Student: A tyrosine on one strand of the target sits amid the binder's side chains. The target is a DUF3168 domain-containing protein from Blautia, with this sequence: MELADIRDWIKTLGVGNHFYIGKLENKKERSVGVYQRQISGGANIALGGLGCTKTASKSVSILIHWTKYANEAEEAAQALYDRLLHVTDLEIAGKHVNYLQLDVPESIDVGTDDNGVYERVIWLTLYYER

The starting design is a 75-residue minibinder: SRRERAVAVLRSLAEILREEGMEGLPEEFDAYSEEQLEIQLRRMWKFLKDHPELFEVVRQKLSPEAFEEFERFAQ

The two are predicted to dock like this:
């Protein structure tokens, strides 16, 4: 499961106008970026015992790069968070996602970029069948 | 309260599941709303149903009271 697949799925949730992976290059307002996040331990999880590799995990940071208005950024991030919270029956790139964990209880205010565009972050971990 | 019971169950589950190798679980649950906790408990129940060996470990390690609460939240 690649970051681009996750970005394409995030796009379907209907929050944002521009979707990317990697470093934000053009600083467009109402952009949503997806980054891989490394967690403590860093190992693939073999749920169901030793030698079993049927379930894998991917931890991501979703960057909401919004507008010059803090309330608009908060509202957009909350809308995305709520959609993530209520996702059911998820398949990404032909892989069944059997557990979606929201790693924070709300979006994280990370301030603005150099141009005063407010940004928020949501952390999540996806557990999926290989 | 219902929220406090949900927090207690999730804490116990997270501890057990971390011991079994499930990484990335939140360290704290006190900041989550009751609705968020209930959704996570239902997701966890469905996930464990697909992993019966892991579910049996959870059944054995949770207190009978905590497992009963977990089952109630999963309804």
């Amino acid at each position: 499961m690649e970051l681009a697949d996750i970005r394409d799925w995030i796009k379907t949730l209907g929050v944002g106008n521009h979707f990317y992976i990697g470093k934000l290059e053009n600083k467009k307002e109402r952009s949503v970026g997806v980054y891989q996040r490394q967690i403590s331990g860093g190992a693939n999880i073999a749920l169901g015992g030793l030698g079993c590799t049927k379930t894998a995990s991917k931890s991501v940071s979703i960057l909401i790069h919004w507008t010059k208005y803090a309330n608009e950024a908060e509202e957009a991030a909350q809308a995305l968070y709520d959609r993530l919270l209520h996702v059911t029956d998820l398949e990404i790139a032909g892989k069944h996602v059997n557990y979606l964990q929201l790693d924070v209880p709300e979006s994280i205010d990370v301030g603005t970029d150099d141009n005063g565009v407010y940004e928020r972050v949501i952390w999540l971990t996806l557990y999926y069948e290989r | 309260s219902r929220r406090e019971r949900a927090v207690a169950v999730l804490r116990s589950l997270a501890e057990i599941l971390r011991e079994e190798g499930m990484e990335g679980l939140p360290e704290e649950f006190d900041a989550y709303s009751e609705e968020q906790l209930e959704i996570q408990l239902r997701r966890m129940w469905k996930f464990l149903k697909d992993h019966p060996e892991l579910f049996e470990v959870v059944r054995q390690k949770l207190s009978p009271e905590a497992f009963e609460e977990f089952e109630r939240f999963a309804q």

How do they meet around that tyrosine?

Tutor: It is the target's Tyr99, and the binder's Met22, Arg43, Met44 and Phe47 gather against it. The binder's second helix and the loop before it supply most of the interface. All structures and outcomes here are predicted by computation, and none is measured.

Student: With the starting design as the reference, what does Arg43Phe in helix 2 do?

Tutor: It ranks far worse. The arginine hydrogen-bonds to the target's backbone at Leu84, Leu85, Val87 and Leu100 while resting against Tyr99 and Leu100. The variant has no reliable placement on the target, probably because a phenyl ring cannot donate those bonds.

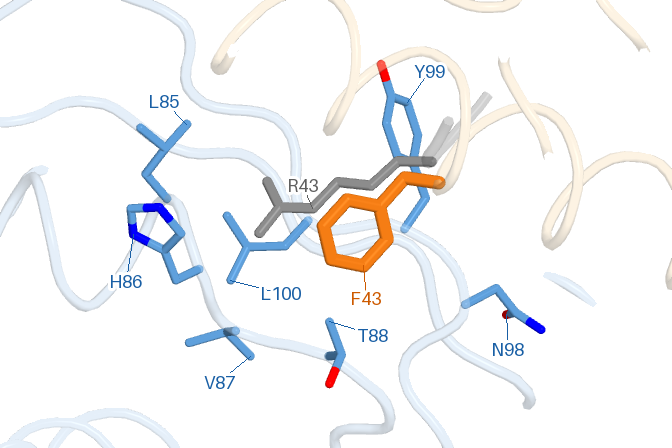
Arg43Phe, with the old side chain gray, the new one orange and target residues blue, including Leu85, Val87, Tyr99 and Leu100. Throughout, dashed lines are the polar contacts of just the one model drawn; the text goes by what most predictions agree on, which may be fewer bonds.

Student: And Gln36Met, earlier in that helix?

Tutor: That variant ranks worse. The glutamine lies against the target's Leu85 and hydrogen-bonds to the backbone of Pro105. Methionine has similar reach but no amide, which may be the trouble, though its contacts are too uncertain to describe.

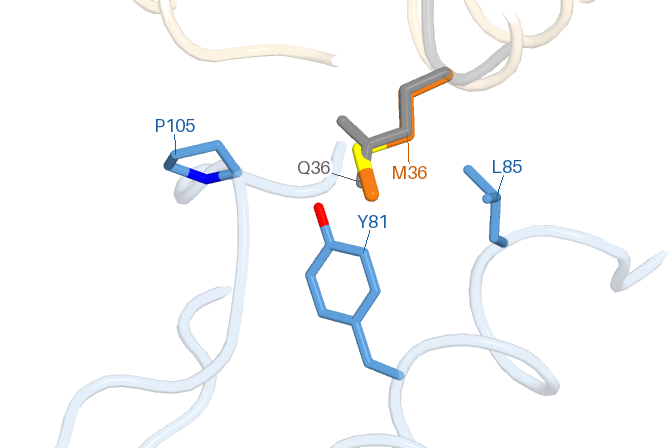
Gln36Met beside the target's Tyr81, Leu85 and Pro105.

Student: How does Phe47Thr, also in helix 2, fare?

Tutor: Far worse than the reference. The ring covers the target's Leu47, Asn98 and Tyr99, and with threonine no dependable complex emerges. A short, partly polar side chain presumably cannot span that surface.

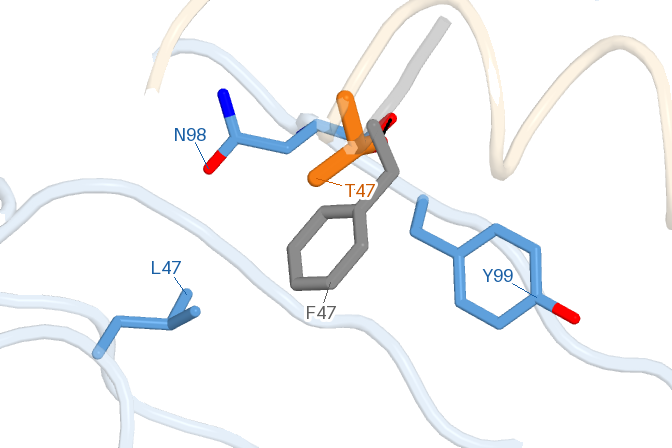
Phe47Thr with the target's Leu47, Asn98 and Tyr99.

Student: What about Tyr32Ile, in the loop before helix 2?

Tutor: It ranks far worse. The binder's tyrosine hydrogen-bonds to the backbone of the target's Leu102 and leans on Val104 and Pro105. Isoleucine leaves the binder's placement unsettled, suggesting that hydrophobic bulk alone is insufficient here.

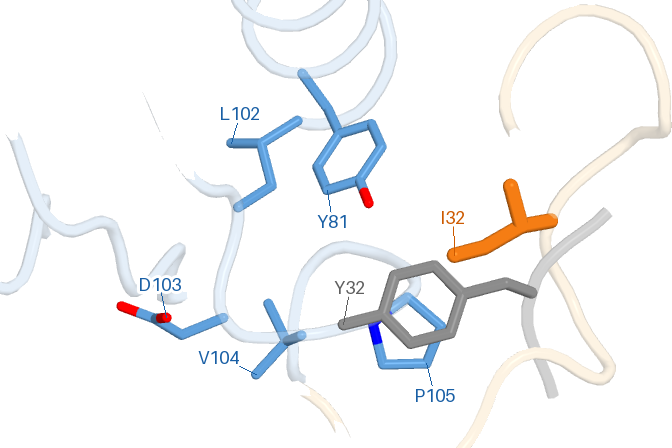
Tyr32Ile near the target's Leu102, Val104 and Pro105.

Student: And Tyr32Glu?

Tutor: Far worse too, with no trustworthy bound arrangement. Charged glutamate cannot donate a hydrogen bond to a backbone carbonyl as a hydroxyl can, and it is probably a poor neighbour for the target's nonpolar Val104 and Pro105.

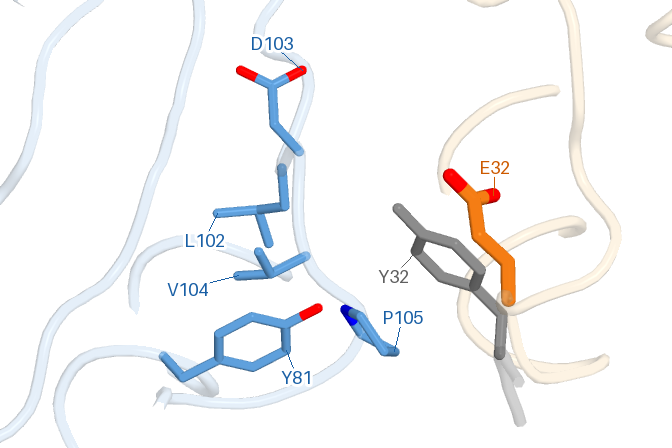
Tyr32Glu alongside the target's Leu102, Asp103, Val104 and Pro105.

Student: Back in helix 2, what comes of Glu35Leu?

Tutor: The ranking gets worse. Glutamate hydrogen-bonds to the target's His86, which a leucine side chain cannot do. That loss is a plausible cause, although the variant's position on the target is uncertain.

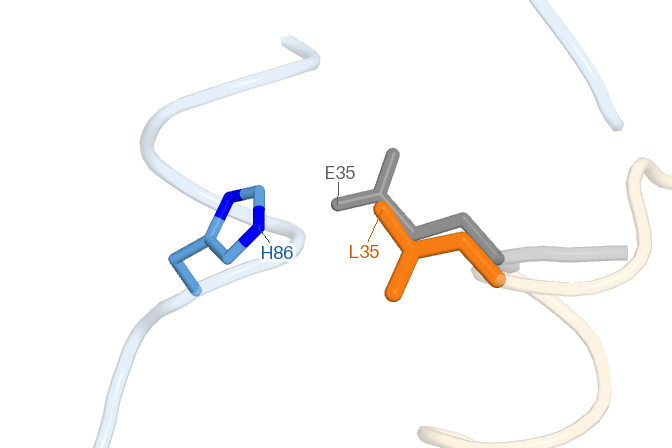
Glu35Leu next to the target's His86.

Student: How about Tyr32Lys in the loop?

Tutor: This ranks far worse, again without a convincing complex. Lysine can donate hydrogen bonds, but has no flat ring to lay on the target's Val104 and Pro105. Taken together, the substitutions here suggest that the site favors tyrosine's combination of ring and hydroxyl.

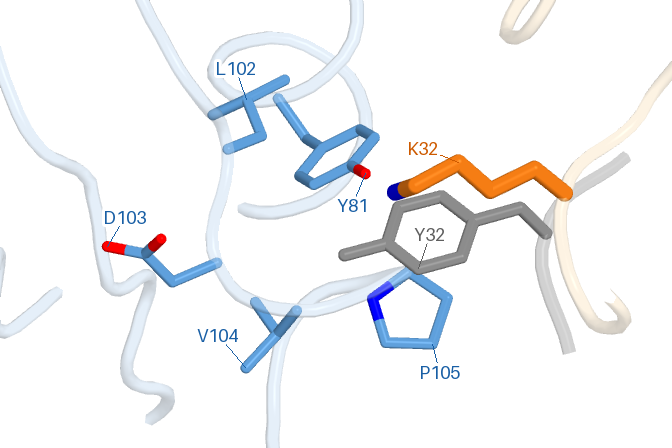
Tyr32Lys with the target's Tyr81, Leu102, Val104 and Pro105.

Student: What does Gln40Val do in helix 2?

Tutor: It ranks far worse, and the binder cannot be placed with confidence. The glutamine only grazes the target's strand from Tyr99 to Leu102, so its contacts don't explain so large a drop. Valine's branching near the backbone may suit the helix or the available space poorly.

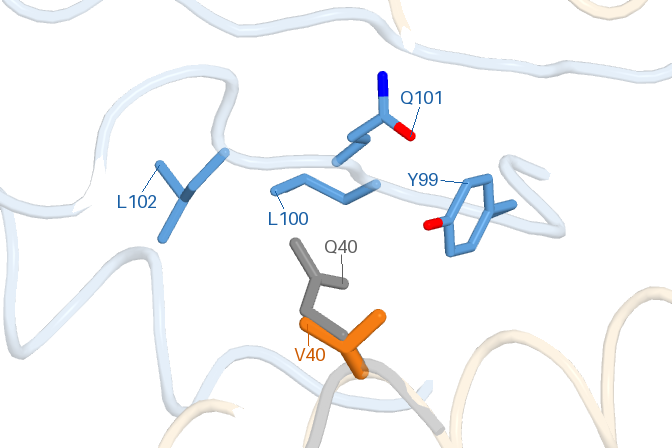
Gln40Val beside the target's Tyr99, Leu100, Gln101 and Leu102.

Student: And His51Leu, in the loop after helix 2?

Tutor: This variant ranks better and becomes the reference. Histidine hydrogen-bonds to the target's Thr55, whereas leucine merely brushes it, so that bond appears dispensable. Elsewhere, the binder's Gln36 gains a hydrogen bond to the target's Tyr81. The benefit may come from a small shift in how helix 2 sits.

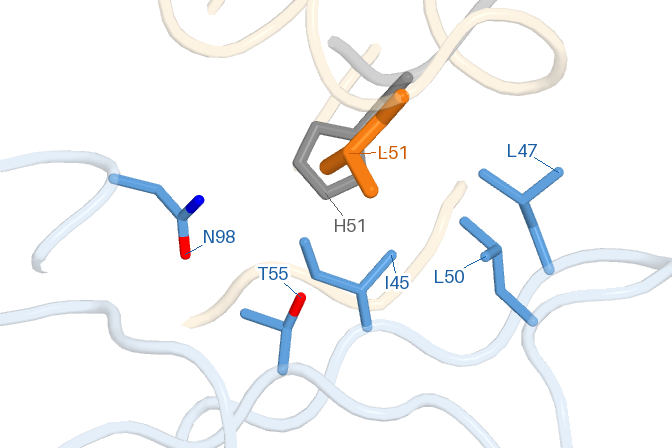
His51Leu among the target's Ile45, Leu47, Leu50, Thr55 and Asn98.

Student: With Leu51 carried forward, what about Leu10Trp in helix 1?

Tutor: It ranks far better, so the reference now holds both substitutions. Leu10 has no lasting contact with the target, and tryptophan only just reaches the target's Tyr99. Meanwhile the binder's Gln40 gains a hydrogen bond to the backbone of the target's Leu102. Direct contact hardly explains the gain; perhaps the large ring fills space within the binder and steadies its binding face.

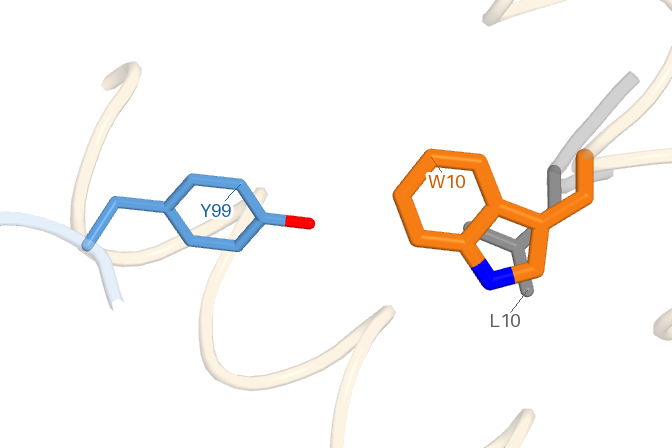
Leu10Trp with the target's Tyr99.

Student: Does Ala6Leu, in the same helix, change anything?

Tutor: The ranking is about the same, and the substitution is not kept. Neither side chain engages the target steadily. The binder's Ile39 picks up contact with the target's His86, without evident benefit.

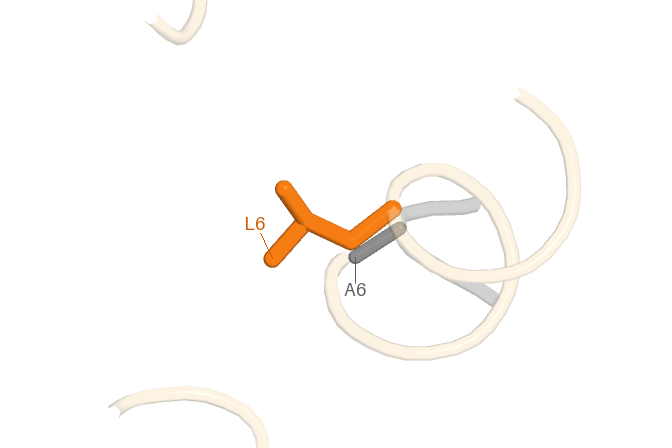
Ala6Leu, with no target residue near enough to draw.

Student: What happens with Ile39Arg in the binder's helix 2?

Tutor: It ranks worse. Isoleucine rests on the target's Leu85; arginine keeps that contact and also touches and hydrogen-bonds to His86. The added contacts don't account for the decline. One possibility is that confining a flexible, charged side chain beside a leucine costs more than the bond returns.

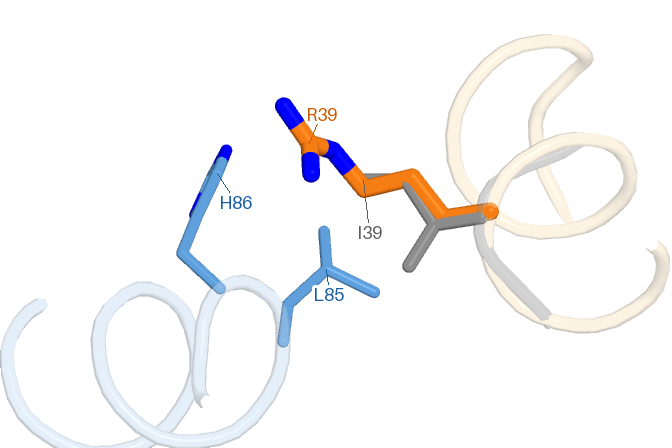
Ile39Arg against the target's Leu85 and His86.

Student: And Val57Gln, in helix 3?

Tutor: It comes out roughly level, so the reference stands. Neither valine nor the more polar glutamine makes sustained contact with the target, which fits the lack of effect.

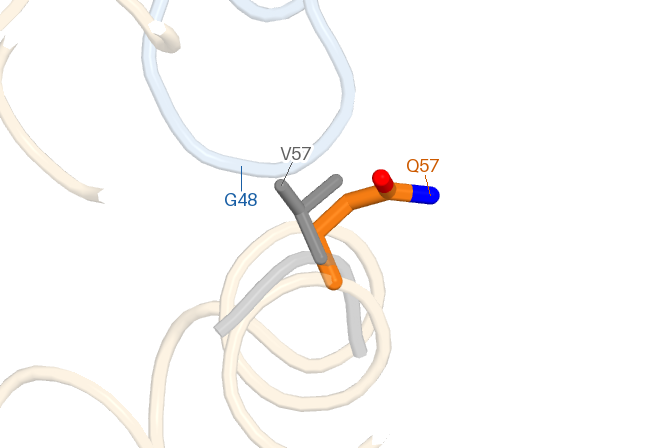
Val57Gln near the target's Gly48.

Student: How does Gln40Val fare now that Trp10 and Leu51 are present?

Tutor: Once more it ranks far worse. In this reference, glutamine hydrogen-bonds to the backbone of the target's Leu102, while valine only skims Tyr99. The binder's Tyr32 also loses a bond to the backbone of the target's Asp103. Since valine also fares badly in the starting design, which lacks the Gln40 bond, shape probably matters along with hydrogen bonding.

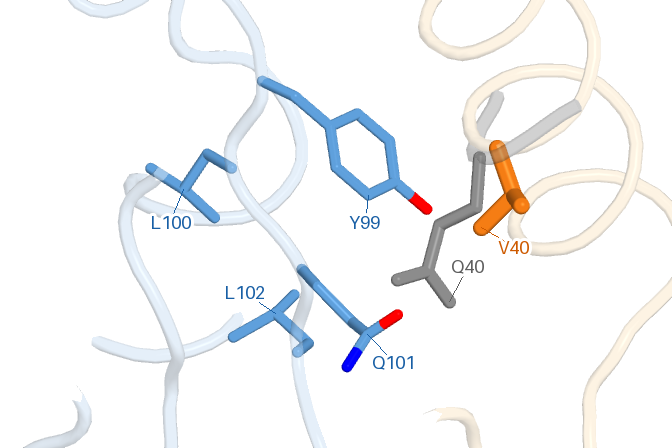
Gln40Val and the target's residues Tyr99 through Leu102.

Student: What about Glu53Val in helix 3?

Tutor: There is no real change in rank, and Glu53 stays. Glutamate has no persistent target contact, while valine meets the target's Gly49. Such a small patch on a loop apparently adds little.

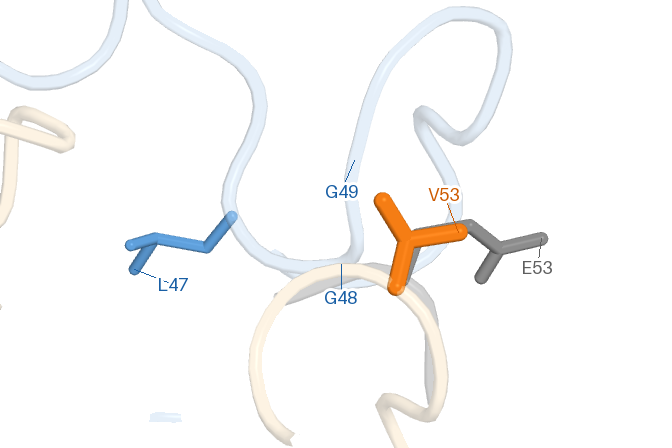
Glu53Val beside the target's Leu47, Gly48 and Gly49.

Student: And Glu4Ala, early in helix 1?

Tutor: It ranks about even with the reference and is not carried forward. The position has no regular contact with the target before or after, so its charge seems unimportant to the interface.

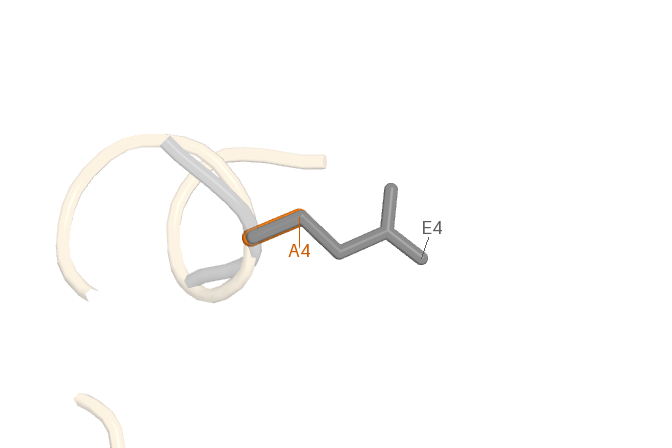
Glu4Ala, with no target residue close enough to appear.

Student: What does Gln36Met do in the current reference?

Tutor: It ranks worse here as well. Glutamine touches the target's Leu85 and hydrogen-bonds to Tyr81 and the backbone of Pro105. Methionine lies against those same residues but makes neither bond. That suggests the amide contributes something that filling the space does not.

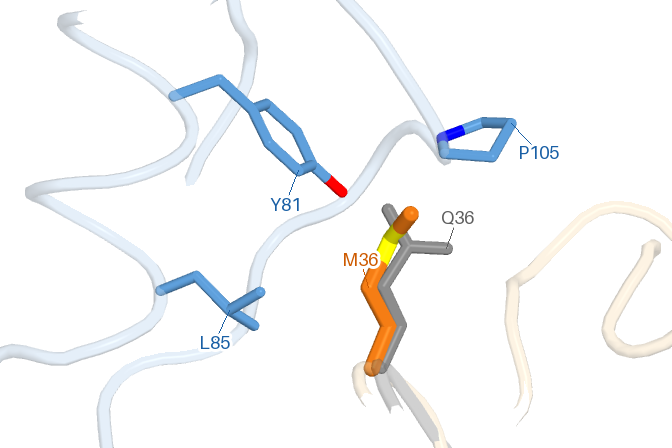
Gln36Met among the target's Tyr81, Leu85 and Pro105.

Student: How about Phe47Ser in helix 2?

Tutor: The variant ranks far worse. Here the ring contacts the target's Thr55, Asn98, Tyr99 and Tyr127; serine retains Tyr99 and hydrogen-bonds to the backbone of Asn98. Farther off, the binder's Ala31 leaves the target's Pro105, and its Glu35 and Gln36 lose their bonds to the target's His86 and Tyr81. New contacts from the binder's Leu25 and Ile39 to the target's Gln101 and His86 don't compensate. As with threonine, losing the ring seems to unsettle the wider interface.

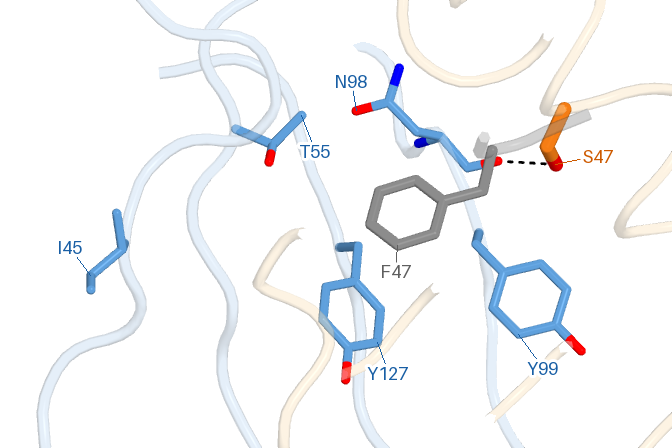
Phe47Ser with the target's Thr55, Asn98, Tyr99 and Tyr127.

Student: And Gly24Asp, in the loop between helices 1 and 2?

Tutor: It ranks better and joins the reference. The residue keeps its backbone hydrogen bond to the target's Gln101, and the new side chain rests against the target's Ile39. The added contact may help, as may a less flexible loop. The binder's own Ile39 also gains contact with the target's His86, though that same gain comes with Ala6Leu and no improvement.

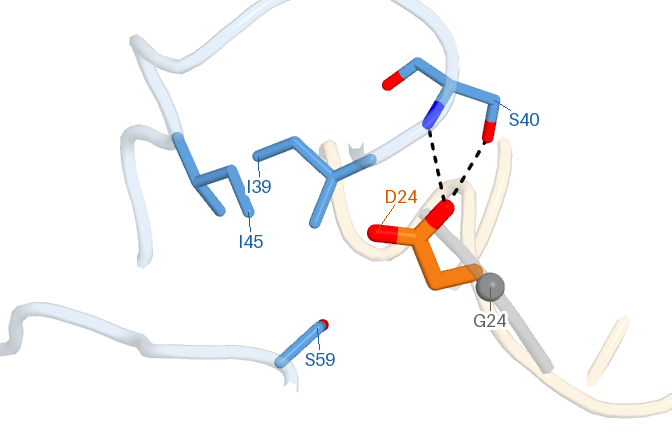
Gly24Asp near the target's Ile39, Ser40, Ile45 and Ser59.

Student: Which design is best overall?

Tutor: The one carrying Leu10Trp + Gly24Asp + His51Leu, which ranks far better than the start and has a confidently predicted interface. Its sequence is: SRRERAVAVWRSLAEILREEGMEDLPEEFDAYSEEQLEIQLRRMWKFLKDLPELFEVVRQKLSPEAFEEFERFAQ

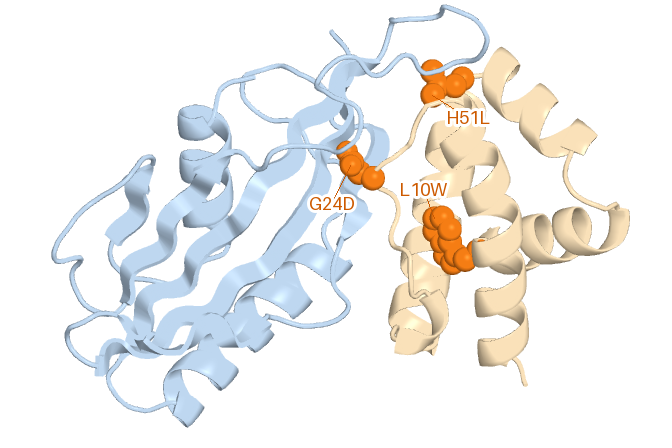
The whole final complex, with the target pale blue, the binder pale orange and the side chains of Leu10Trp + Gly24Asp + His51Leu as orange spheres.

Student: So what does this target want from a binder?

Tutor: The predictions favor side chains that hydrogen-bond to its exposed backbone. On the binder, that means arginine at 43 for the target's Leu84, Leu85, Val87 and Leu100, glutamine at 36 for Pro105 and also Tyr81, and glutamine at 40 for Leu102. They favor aromatic rings alongside: tyrosine at 32 along the target's Leu102 to Pro105, and phenylalanine at 47 over the target's Tyr99 and its neighbours. Beside the target's Leu85 and His86, they prefer isoleucine at 39 and glutamate at 35.

The improvements lie around that core, with tryptophan at 10, aspartate at 24 and leucine at 51, and may be partly indirect. The substitutions at binder positions 4, 6, 53 and 57 make little difference. The predictions argue against swapping the core's polar side chains for nonpolar ones, giving up either ring, or placing arginine at 39, even when a replacement brings a new hydrogen bond.